Engineer: How does an antibody grip a site that mixes nonpolar helix faces with charged side chains and small hydroxyls? The target is a winged helix-turn-helix transcriptional regulator from Roseobacteraceae.

Target: MSTDQTIARSFNALAHPRRVRLFRLLIETPERGTSVTALQIATGFEKAALLHHLTVMERAGLITRRRRGSSVAQAITPGPLAAAMAEVTSLTRSATPAVRAV

Starting Fv: VH: EVQLQQSGAELVRAGSSVKMSCKASGYTFTDYYMNWVKQRPGQGLEWIGYIDPENGDTKYNEKFKGKTTLTVDKSSSTAYMQLRSLTSEDSAVYFCARSLKDDLSPFFDYWGQGTTLTVSS VL: DIQMTQTTSSLSASLGDRVTISCRASQDVGWLLNWYQQKPDGTVKLLIYYRDNLQSGVPSRFSGSGSGTDYSLTISNLEQEDIATYFCQQSYSTPATFGGGTKLEIK

Folding the sequences together gives this model.
């Protein structure tokens, strides 16, 4: 997968208000994760819509699913997004030389 | 209209056992976990464990393993808690409380009225 | 086990007051914190689930907030029926654990 495709997929994971809402919840329980049921209760999203958004985030590498007993926890894995943000930030700083001096 | 009706107060001797009940109505009994919570006078609340009424599976707080046995009767929509080898430390109010079937992030949306247990020497 | 601490065991306030009840967790529990009300007759009901979600039938004068280890339940316009003991409870790890309670009294 190209660097351009990786960046695009990472930002697409958050290119929806509902996915930003989910990210805000998931980042508060990063290694533990959270069940689909708890996310549904906390957000009020319809289950089909919630599963769709979680799938988009999983395909981008932003979340990982982990079995916890009879439940499946959705756990944030922010590495790919953090790398994409760092790359975009670096490119932006190149266009503003005074910022790069730091 | 969810209601959890608990059995009446119990006065029992130390060393004996007691079994108390929690009858559920107003919802599908097998769709939710039934939890039990202990409250000693002047103390906080302690989670004891839950039972899945569908299949009888249980999970216990380690503090209460060996002390408690949780069971259900699906046909009467009733959950039971048995406490054994009673001591004065078991004197408390015991609540049943409902939760969604999600053992990762439980909260207790409906509570019974409580059953007072007094253990005499 | 996660320890839940409500350092204020009793609190007195006047009708109409804004009251804040505090709860501290021994570790970060994120949004996985709940609040319960126990009336003087011993009956318990859920007020707030998952930090800031109001249970159905609970008056809007109740609200929850907090993050990390520090959480608050706020009653914006204290009424006579709010005389009760208030408990926090974490949903972050097993076993579920509760604070020691804060008894609210009307002056």
């Amino acid at each position: 997968m190209s660097t351009d495709q990786t960046i695009a997929r990472s930002f697409n994971a958050l290119a929806h208000p509902r996915r930003v809402r989910l990210f805000r919840l998931l980042i508060e329980t990063p290694e533990r994760g959270t069940s689909v049921t708890a996310l549904q209760i906390a957000t009020g999203f319809e289950k089909a819509a919630l599963l769709h958004h979680l799938t988009v985030m999983e395909r981008a590498g932003l979340i990982t699913r982990r079995r916890r007993g009879s439940s499946v926890a959705q756990a944030i894995t922010p590495g790919p997004l953090a790398a994409a943000m760092a790359e975009v930030t670096s490119l932006t700083r190149s266009a503003t030389p005074a910022v790069r001096a730091v | 209209e969810v209601q959890l009706q608990q059995s009446g107060a119990e006065l029992v001797r130390a060393g004996s056992s007691v079994k108390m009940s929690c009858k559920a109505s107003g919802y599908t009994f097998t769709d939710y976990y039934m939890n039990w919570v202990k409250q000693r006078p002047g103390q906080g609340l302690e989670w004891i464990g839950y039972i899945d009424p569908e299949n009888g599976d249980t999970k216990y707080n380690e503090k209460f393993k060996g002390k408690t046995t949780l069971t259900v009767d699906k046909s009467s929509s009733t959950a039971y808690m048995q406490l054994r080898s009673l001591t004065s430390e078991d004197s408390a109010v015991y609540f049943c409380a409902r939760s969604l079937k999600d053992d990762l992030s439980p909260f207790f949306d409906y509570w019974g009225q409580g059953t007072t247990l007094t253990v005499s020497s | 086990d996660i320890q839940m601490t409500q350092t204020t065991s009793s609190l007195s306030a006047s009708l109409g007051d804004r009251v804040t009840i505090s709860c501290r967790a021994s570790q970060d529990v994120g949004w996985l914190l709940n609040w319960y009300q126990q009336k003087p007759d011993g009956t318990v009901k859920l007020l707030i689930y998952y930090r800031d979600n109001l249970q159905s039938g609970v008056p809007s004068r109740f609200s929850g907030s907090g993050s990390g280890t520090d959480y608050s339940l706020t009653i914006s316009n204290l009424e006579q029926e709010d005389i009760a003991t208030y408990f926090c409870q974490q949903s972050y790890s097993t076993p579920a654990t509760f604070g020691g309670g804060t008894k609210l009294e009307i002056k």

Analyst: It has to cover the nonpolar surface while giving any buried polar group a partner. The structures and binding effects here are all predicted, not measured. Numbering is sequential along each chain.

Engineer: What happens with heavy-chain D102E plus light-chain G30N and Y49S?

Analyst: Computed binding goes down. In the parent, heavy-chain Asp102 hydrogen-bonds to target Ser35 and rests on Thr37, light-chain Gly30 grazes target Glu28, and light-chain Tyr49 covers target Ile41. The variant has no reliable pose, so lengthening the acid and removing the ring are only suspects.

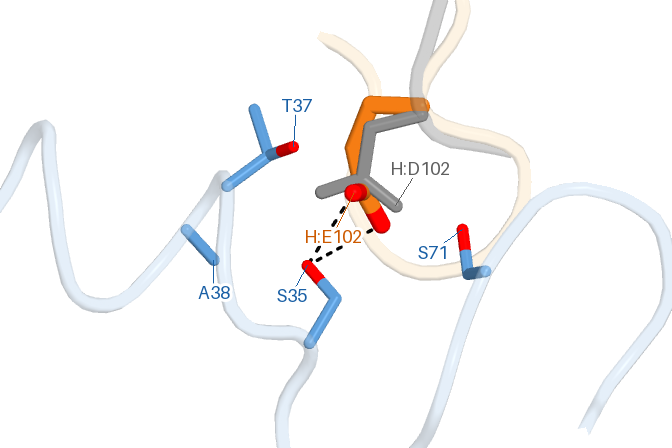
Heavy-chain D102E near target Ser35, Thr37, Ala38 and Ser71, with the old side chain gray, the new orange and the target blue. Dashes in these pictures mark polar contacts in a single prediction; the description keeps to bonds found in a majority of the models.

Engineer: And heavy-chain D102A with light-chain Y50D?

Analyst: The pair is predicted to be very harmful, and its placement is uncertain. Alanine cannot make the side-chain hydrogen bond of heavy-chain Asp102. Light-chain Tyr50 lies over target Ala38, Ile41 and Ala42, where a carboxylate would probably be costly to bury.

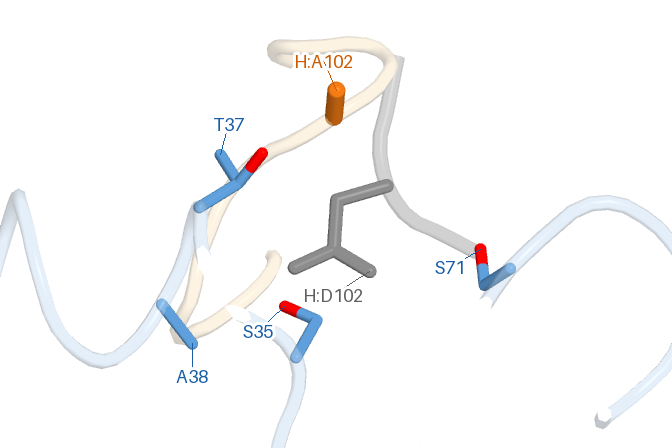
Heavy-chain D102A, overlaid on the parent's pose, near target Ser35, Thr37, Ala38 and Ser71.

Engineer: What about light-chain L32Y and S91R?

Analyst: They are predicted to impair binding severely. Light-chain Leu32 sits against target Thr29 and Arg32, and the light-chain Ser91 backbone hydrogen-bonds to that arginine. A second arginine might crowd or repel it, though no dependable pose shows this.

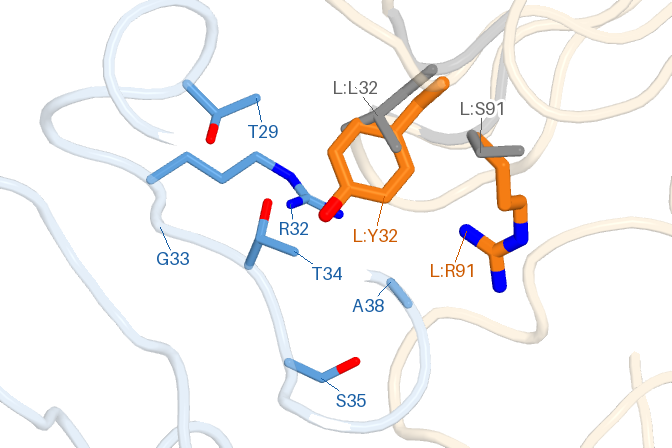
Light-chain L32Y and S91R, overlaid on the parent's pose, near target Thr29, Arg32 and Thr34.

Engineer: Suppose the light chain takes L32F, N53K and A96L.

Analyst: Computed binding goes up sharply, and this becomes the parent. Light-chain Phe32 keeps target Thr29 and Arg32 and adds Thr34. Where asparagine only brushed target Ala42, light-chain Lys53 packs against it and hydrogen-bonds to its backbone, despite the like charge of target Arg21 nearby. Light-chain position 96 makes no lasting contact either way. The added contacts plausibly help, but the credit cannot be divided.

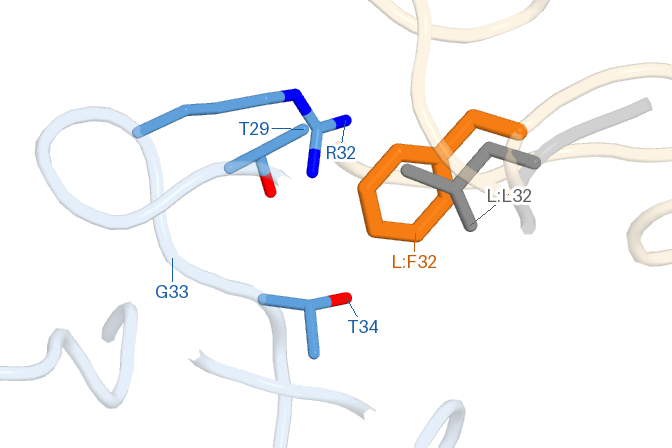
Light-chain L32F beside target Thr29, Arg32, Gly33 and Thr34.

Engineer: How do heavy-chain L100V and D103P fare?

Analyst: They are predicted to be helpful, and both carry forward. Heavy-chain Val100 settles against target Ile41, which leucine was hardly reaching. Heavy-chain Pro103 gives up aspartate's hydrogen bond to target Ser70 and skims Ser71, while heavy-chain Ser105 switches its hydrogen bond from target Thr34 to Arg32. Proline may steady CDR-H3.

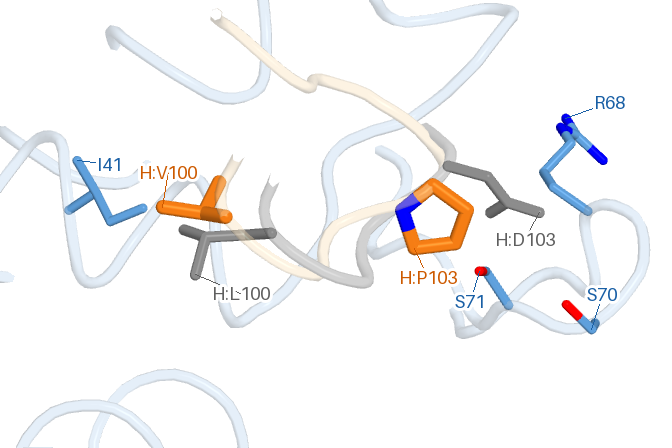
Heavy-chain D103P and L100V with target Ile41, Arg68, Ser70 and Ser71.

Engineer: What do light-chain V29S and G30K do?

Analyst: They are predicted to impair binding. Light-chain Lys30 presses on target Glu28 and Thr29, which glycine only grazed, but forms no salt bridge. Light-chain Ser29 loses valine's faint touch on target Thr29, and light-chain Tyr92 slips off it too. CDR-L1 may depend on the original residues for its shape.

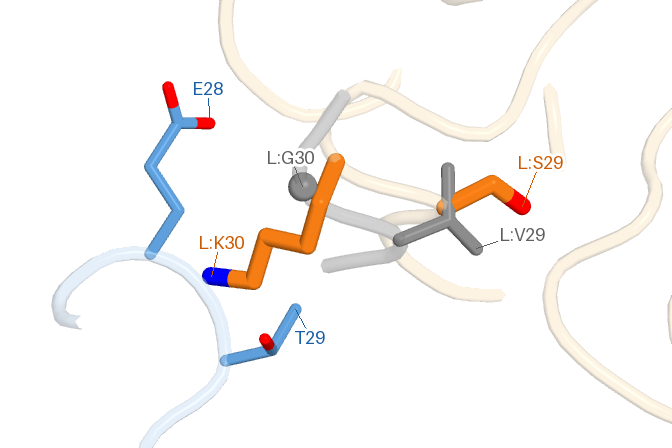
Light-chain G30K and V29S beside target Glu28 and Thr29.

Engineer: Take heavy-chain L104Y and S105G with light-chain R51K.

Analyst: Computed binding drops steeply. Heavy-chain Leu104 nestles among target Ser35, Arg68, Ser71 and Ala73; tyrosine spreads toward Gly33 and Thr34 and leaves Ser71. Heavy-chain positions 104 and 105 and light-chain Ser91 all lose hydrogen bonds to target Arg32, a likely cause. Light-chain Lys51 preserves the salt bridge to target Glu28.

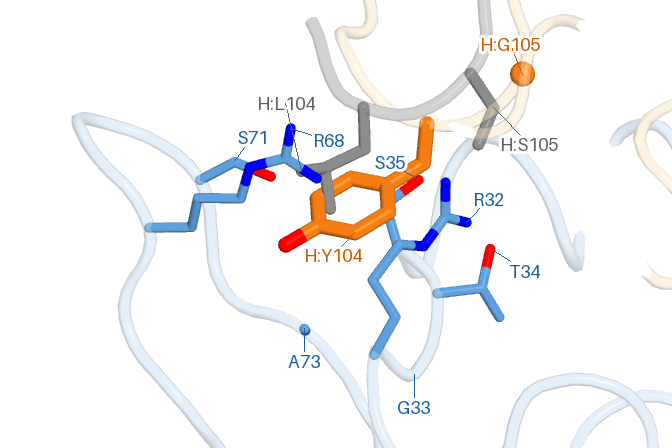
Heavy-chain L104Y and S105G among target Arg32, Ser35, Arg68, Ser71 and Ala73.

Engineer: And light-chain F32L with Q55E?

Analyst: That is predicted to be harmless, with no real gain, so the parent stays. Light-chain Leu32 holds target Arg32 but releases Thr29 and Thr34, and light-chain position 55 has no stable contact before or after. This suggests the phenylalanine was not the main source of the earlier gain.

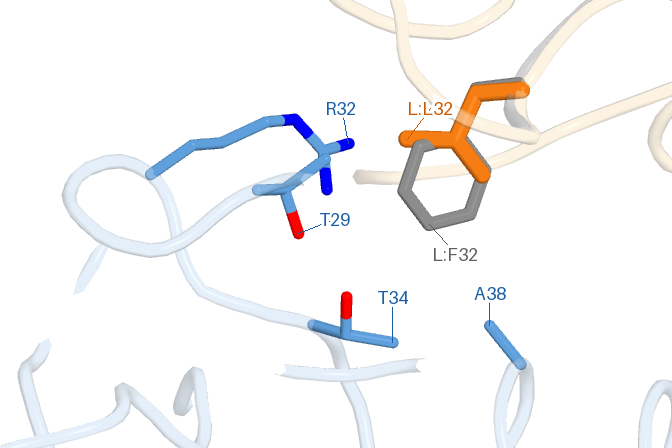
Light-chain F32L near target Thr29, Arg32, Thr34 and Ala38.

Engineer: What comes of heavy-chain L104F and light-chain Y50R?

Analyst: The predicted harm is large, and no trustworthy pose emerges. A ring may fit poorly where heavy-chain Leu104 meets target Arg68, Ser71 and Ala73, and light-chain Arg50 would bring charge to the nonpolar patch around target Ile41. Either could be responsible.

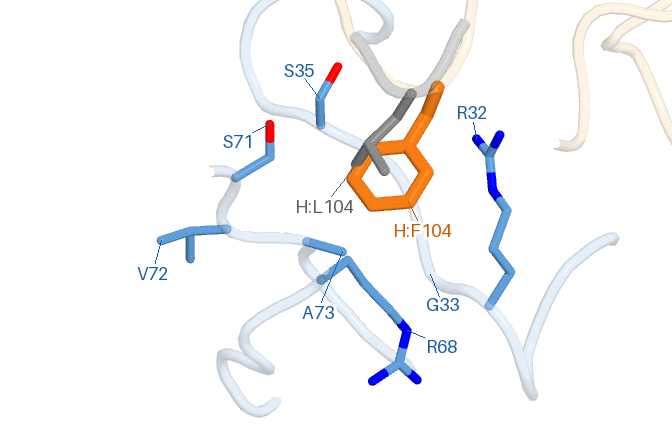
Heavy-chain L104F, overlaid on the parent's pose, near target Arg32, Ser35, Arg68, Ser71 and Ala73.

Engineer: How about heavy-chain P103Y with light-chain G30P and S91I?

Analyst: Computed binding goes down. Heavy-chain Tyr103 reaches target Arg68 and Gly69 and makes a backbone hydrogen bond to Ser71, while light-chain Pro30 leans on target Glu28 and Thr29. However, light-chain Ile91 loses the backbone bond to target Arg32, and heavy-chain Leu104 leaves target Ser71. Those losses may outweigh the additions.

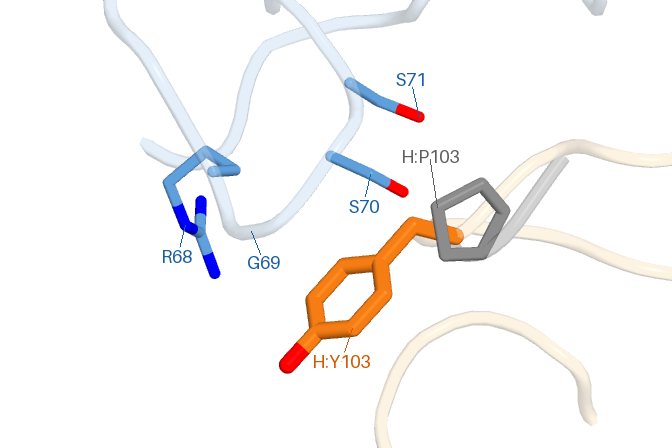
Heavy-chain P103Y beside target Arg68, Gly69, Ser70 and Ser71.

Engineer: What if the light chain gets V29T, Y49F and Y50F?

Analyst: Computed binding holds about level, and the parent is kept. Both light-chain rings still cover target Ile41, and the one at 50 retains target Ala38 and Ala42, so their hydroxyls look dispensable. Light-chain Thr29 loses only a glancing contact with target Thr29.

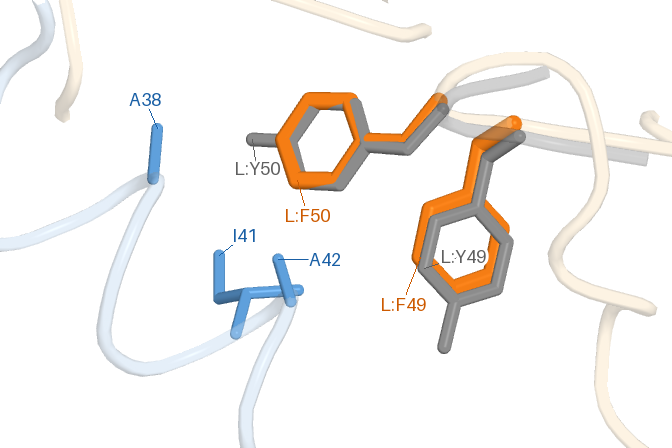
Light-chain Y50F and Y49F against target Ala38, Ile41 and Ala42.

Engineer: And light-chain W31Y together with Y50D?

Analyst: This is predicted to impair binding greatly, leaving the pose unresolved. Light-chain Trp31 hydrogen-bonds to the backbone of target Leu25 and packs among Leu25, Glu28, Thr34, Ala38 and Ala42. Tyrosine lacks the indole NH and some of that breadth, but Y50D could explain the loss by itself.

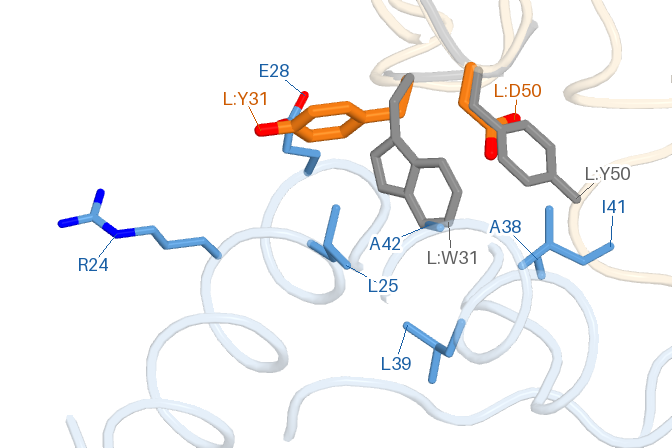
Light-chain W31Y and Y50D, overlaid on the parent's pose, near target Leu25, Glu28, Ala38, Ile41 and Ala42.

Engineer: What about heavy-chain K101R and S105A?

Analyst: They are predicted to improve binding, giving a new parent. Heavy-chain Ala105 trades serine's hydrogen bond to target Arg32 for packing on Thr37 and Ala38, while heavy-chain Arg101 drops lysine's light touch on target Thr37. Heavy-chain Asp102 gains hydrogen bonds to target Thr37 and Ser71, and heavy-chain Tyr33 to target Ser70, so the loop may be seating better.

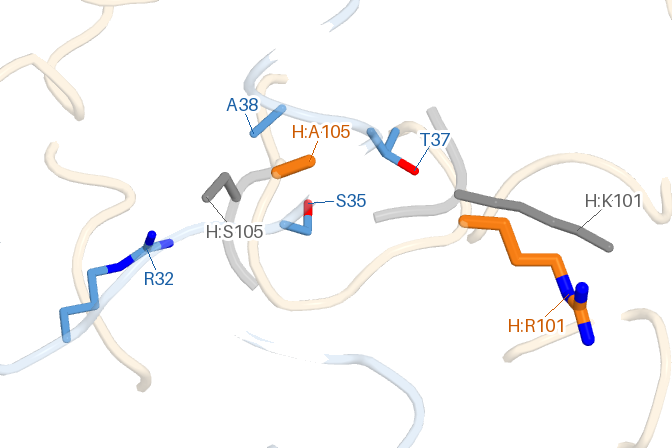
Heavy-chain S105A and K101R near target Arg32, Ser35, Thr37 and Ala38.

Engineer: How do light-chain G30F and K53L turn out?

Analyst: Computed binding falls a long way. Light-chain Leu53 still touches target Ala42 and removes the like charge near Arg21, but cannot bond to the Ala42 backbone as lysine did. Light-chain Phe30 leans on target Glu28, and light-chain Tyr92 loses target Thr29. Heavy-chain Asp102 also loses its bond to target Thr37, hinting at a wider shift.

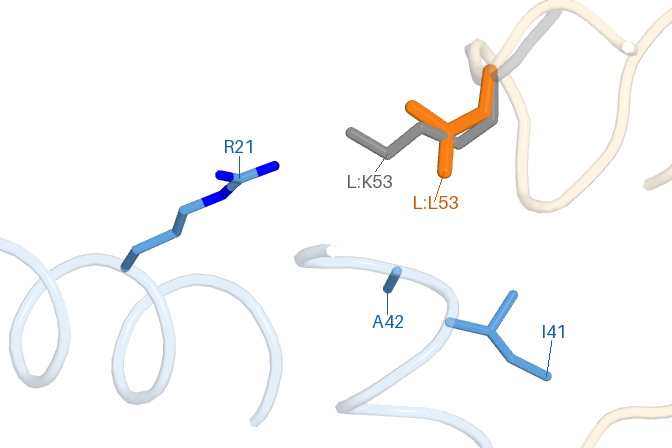
Light-chain K53L near target Arg21, Ile41 and Ala42.

Engineer: And heavy-chain A105I with light-chain Y50I and Y92R?

Analyst: Together they are predicted to be strongly harmful. Heavy-chain Ile105 keeps target Ala38 but loses Thr37, and light-chain Ile50 no longer reaches target Ala38. Light-chain Arg92 keeps the backbone bond to target Arg32 without tyrosine's packing there. Heavy-chain Asp102 and Val100 come away from target Thr37 and Ile41 respectively, perhaps because isoleucine at 105 pries the loop off the helix.

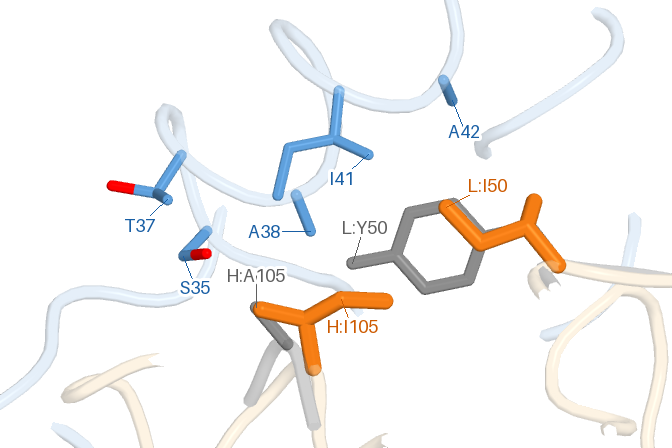
Light-chain Y50I and heavy-chain A105I near target Ser35, Thr37, Ala38, Ile41 and Ala42.

Engineer: Which design comes out best?

Analyst: The one with heavy-chain L100V, K101R, D103P and S105A and light-chain L32F, N53K and A96L. Its predicted binding is far better than the start's, and its interface is modelled with confidence.

Final Fv: VH: EVQLQQSGAELVRAGSSVKMSCKASGYTFTDYYMNWVKQRPGQGLEWIGYIDPENGDTKYNEKFKGKTTLTVDKSSSTAYMQLRSLTSEDSAVYFCARSVRDPLAPFFDYWGQGTTLTVSS VL: DIQMTQTTSSLSASLGDRVTISCRASQDVGWFLNWYQQKPDGTVKLLIYYRDKLQSGVPSRFSGSGSGTDYSLTISNLEQEDIATYFCQQSYSTPLTFGGGTKLEIK

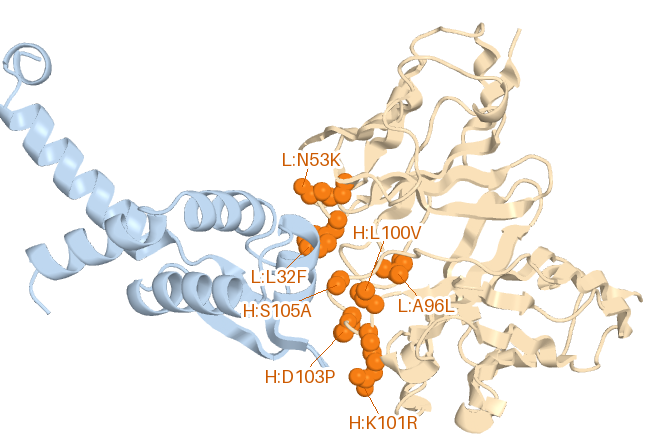
The final complex, target pale blue and binder pale orange, with side chains that differ from the start as orange spheres.

Engineer: So what does this target want from a binder?

Analyst: The predictions favor nonpolar cover for target Ala38, Ile41 and Ala42: tyrosine or phenylalanine at light-chain 49 and 50, joined on Ile41 by heavy-chain Val100 and Phe107. Light-chain Trp31 reaches target Leu25, light-chain Arg51 pairs with target Glu28, and light-chain Lys53 bonds to the target Ala42 backbone.

Target Arg32 takes backbone hydrogen bonds from heavy-chain Leu104 and light-chain Ser91 and Tyr92, with leucine or phenylalanine alongside at light-chain 32. In CDR-H3, the predictions favor Asp102 for target Ser35, Thr37 and Ser71, followed by proline, leucine and a compact alanine.

They disfavor charge at light-chain 50, rings at heavy-chain 104, bulk at heavy-chain 105 or light-chain 91, and replacing light-chain Gly30. Since every trial combines edits, each of these preferences is an inference.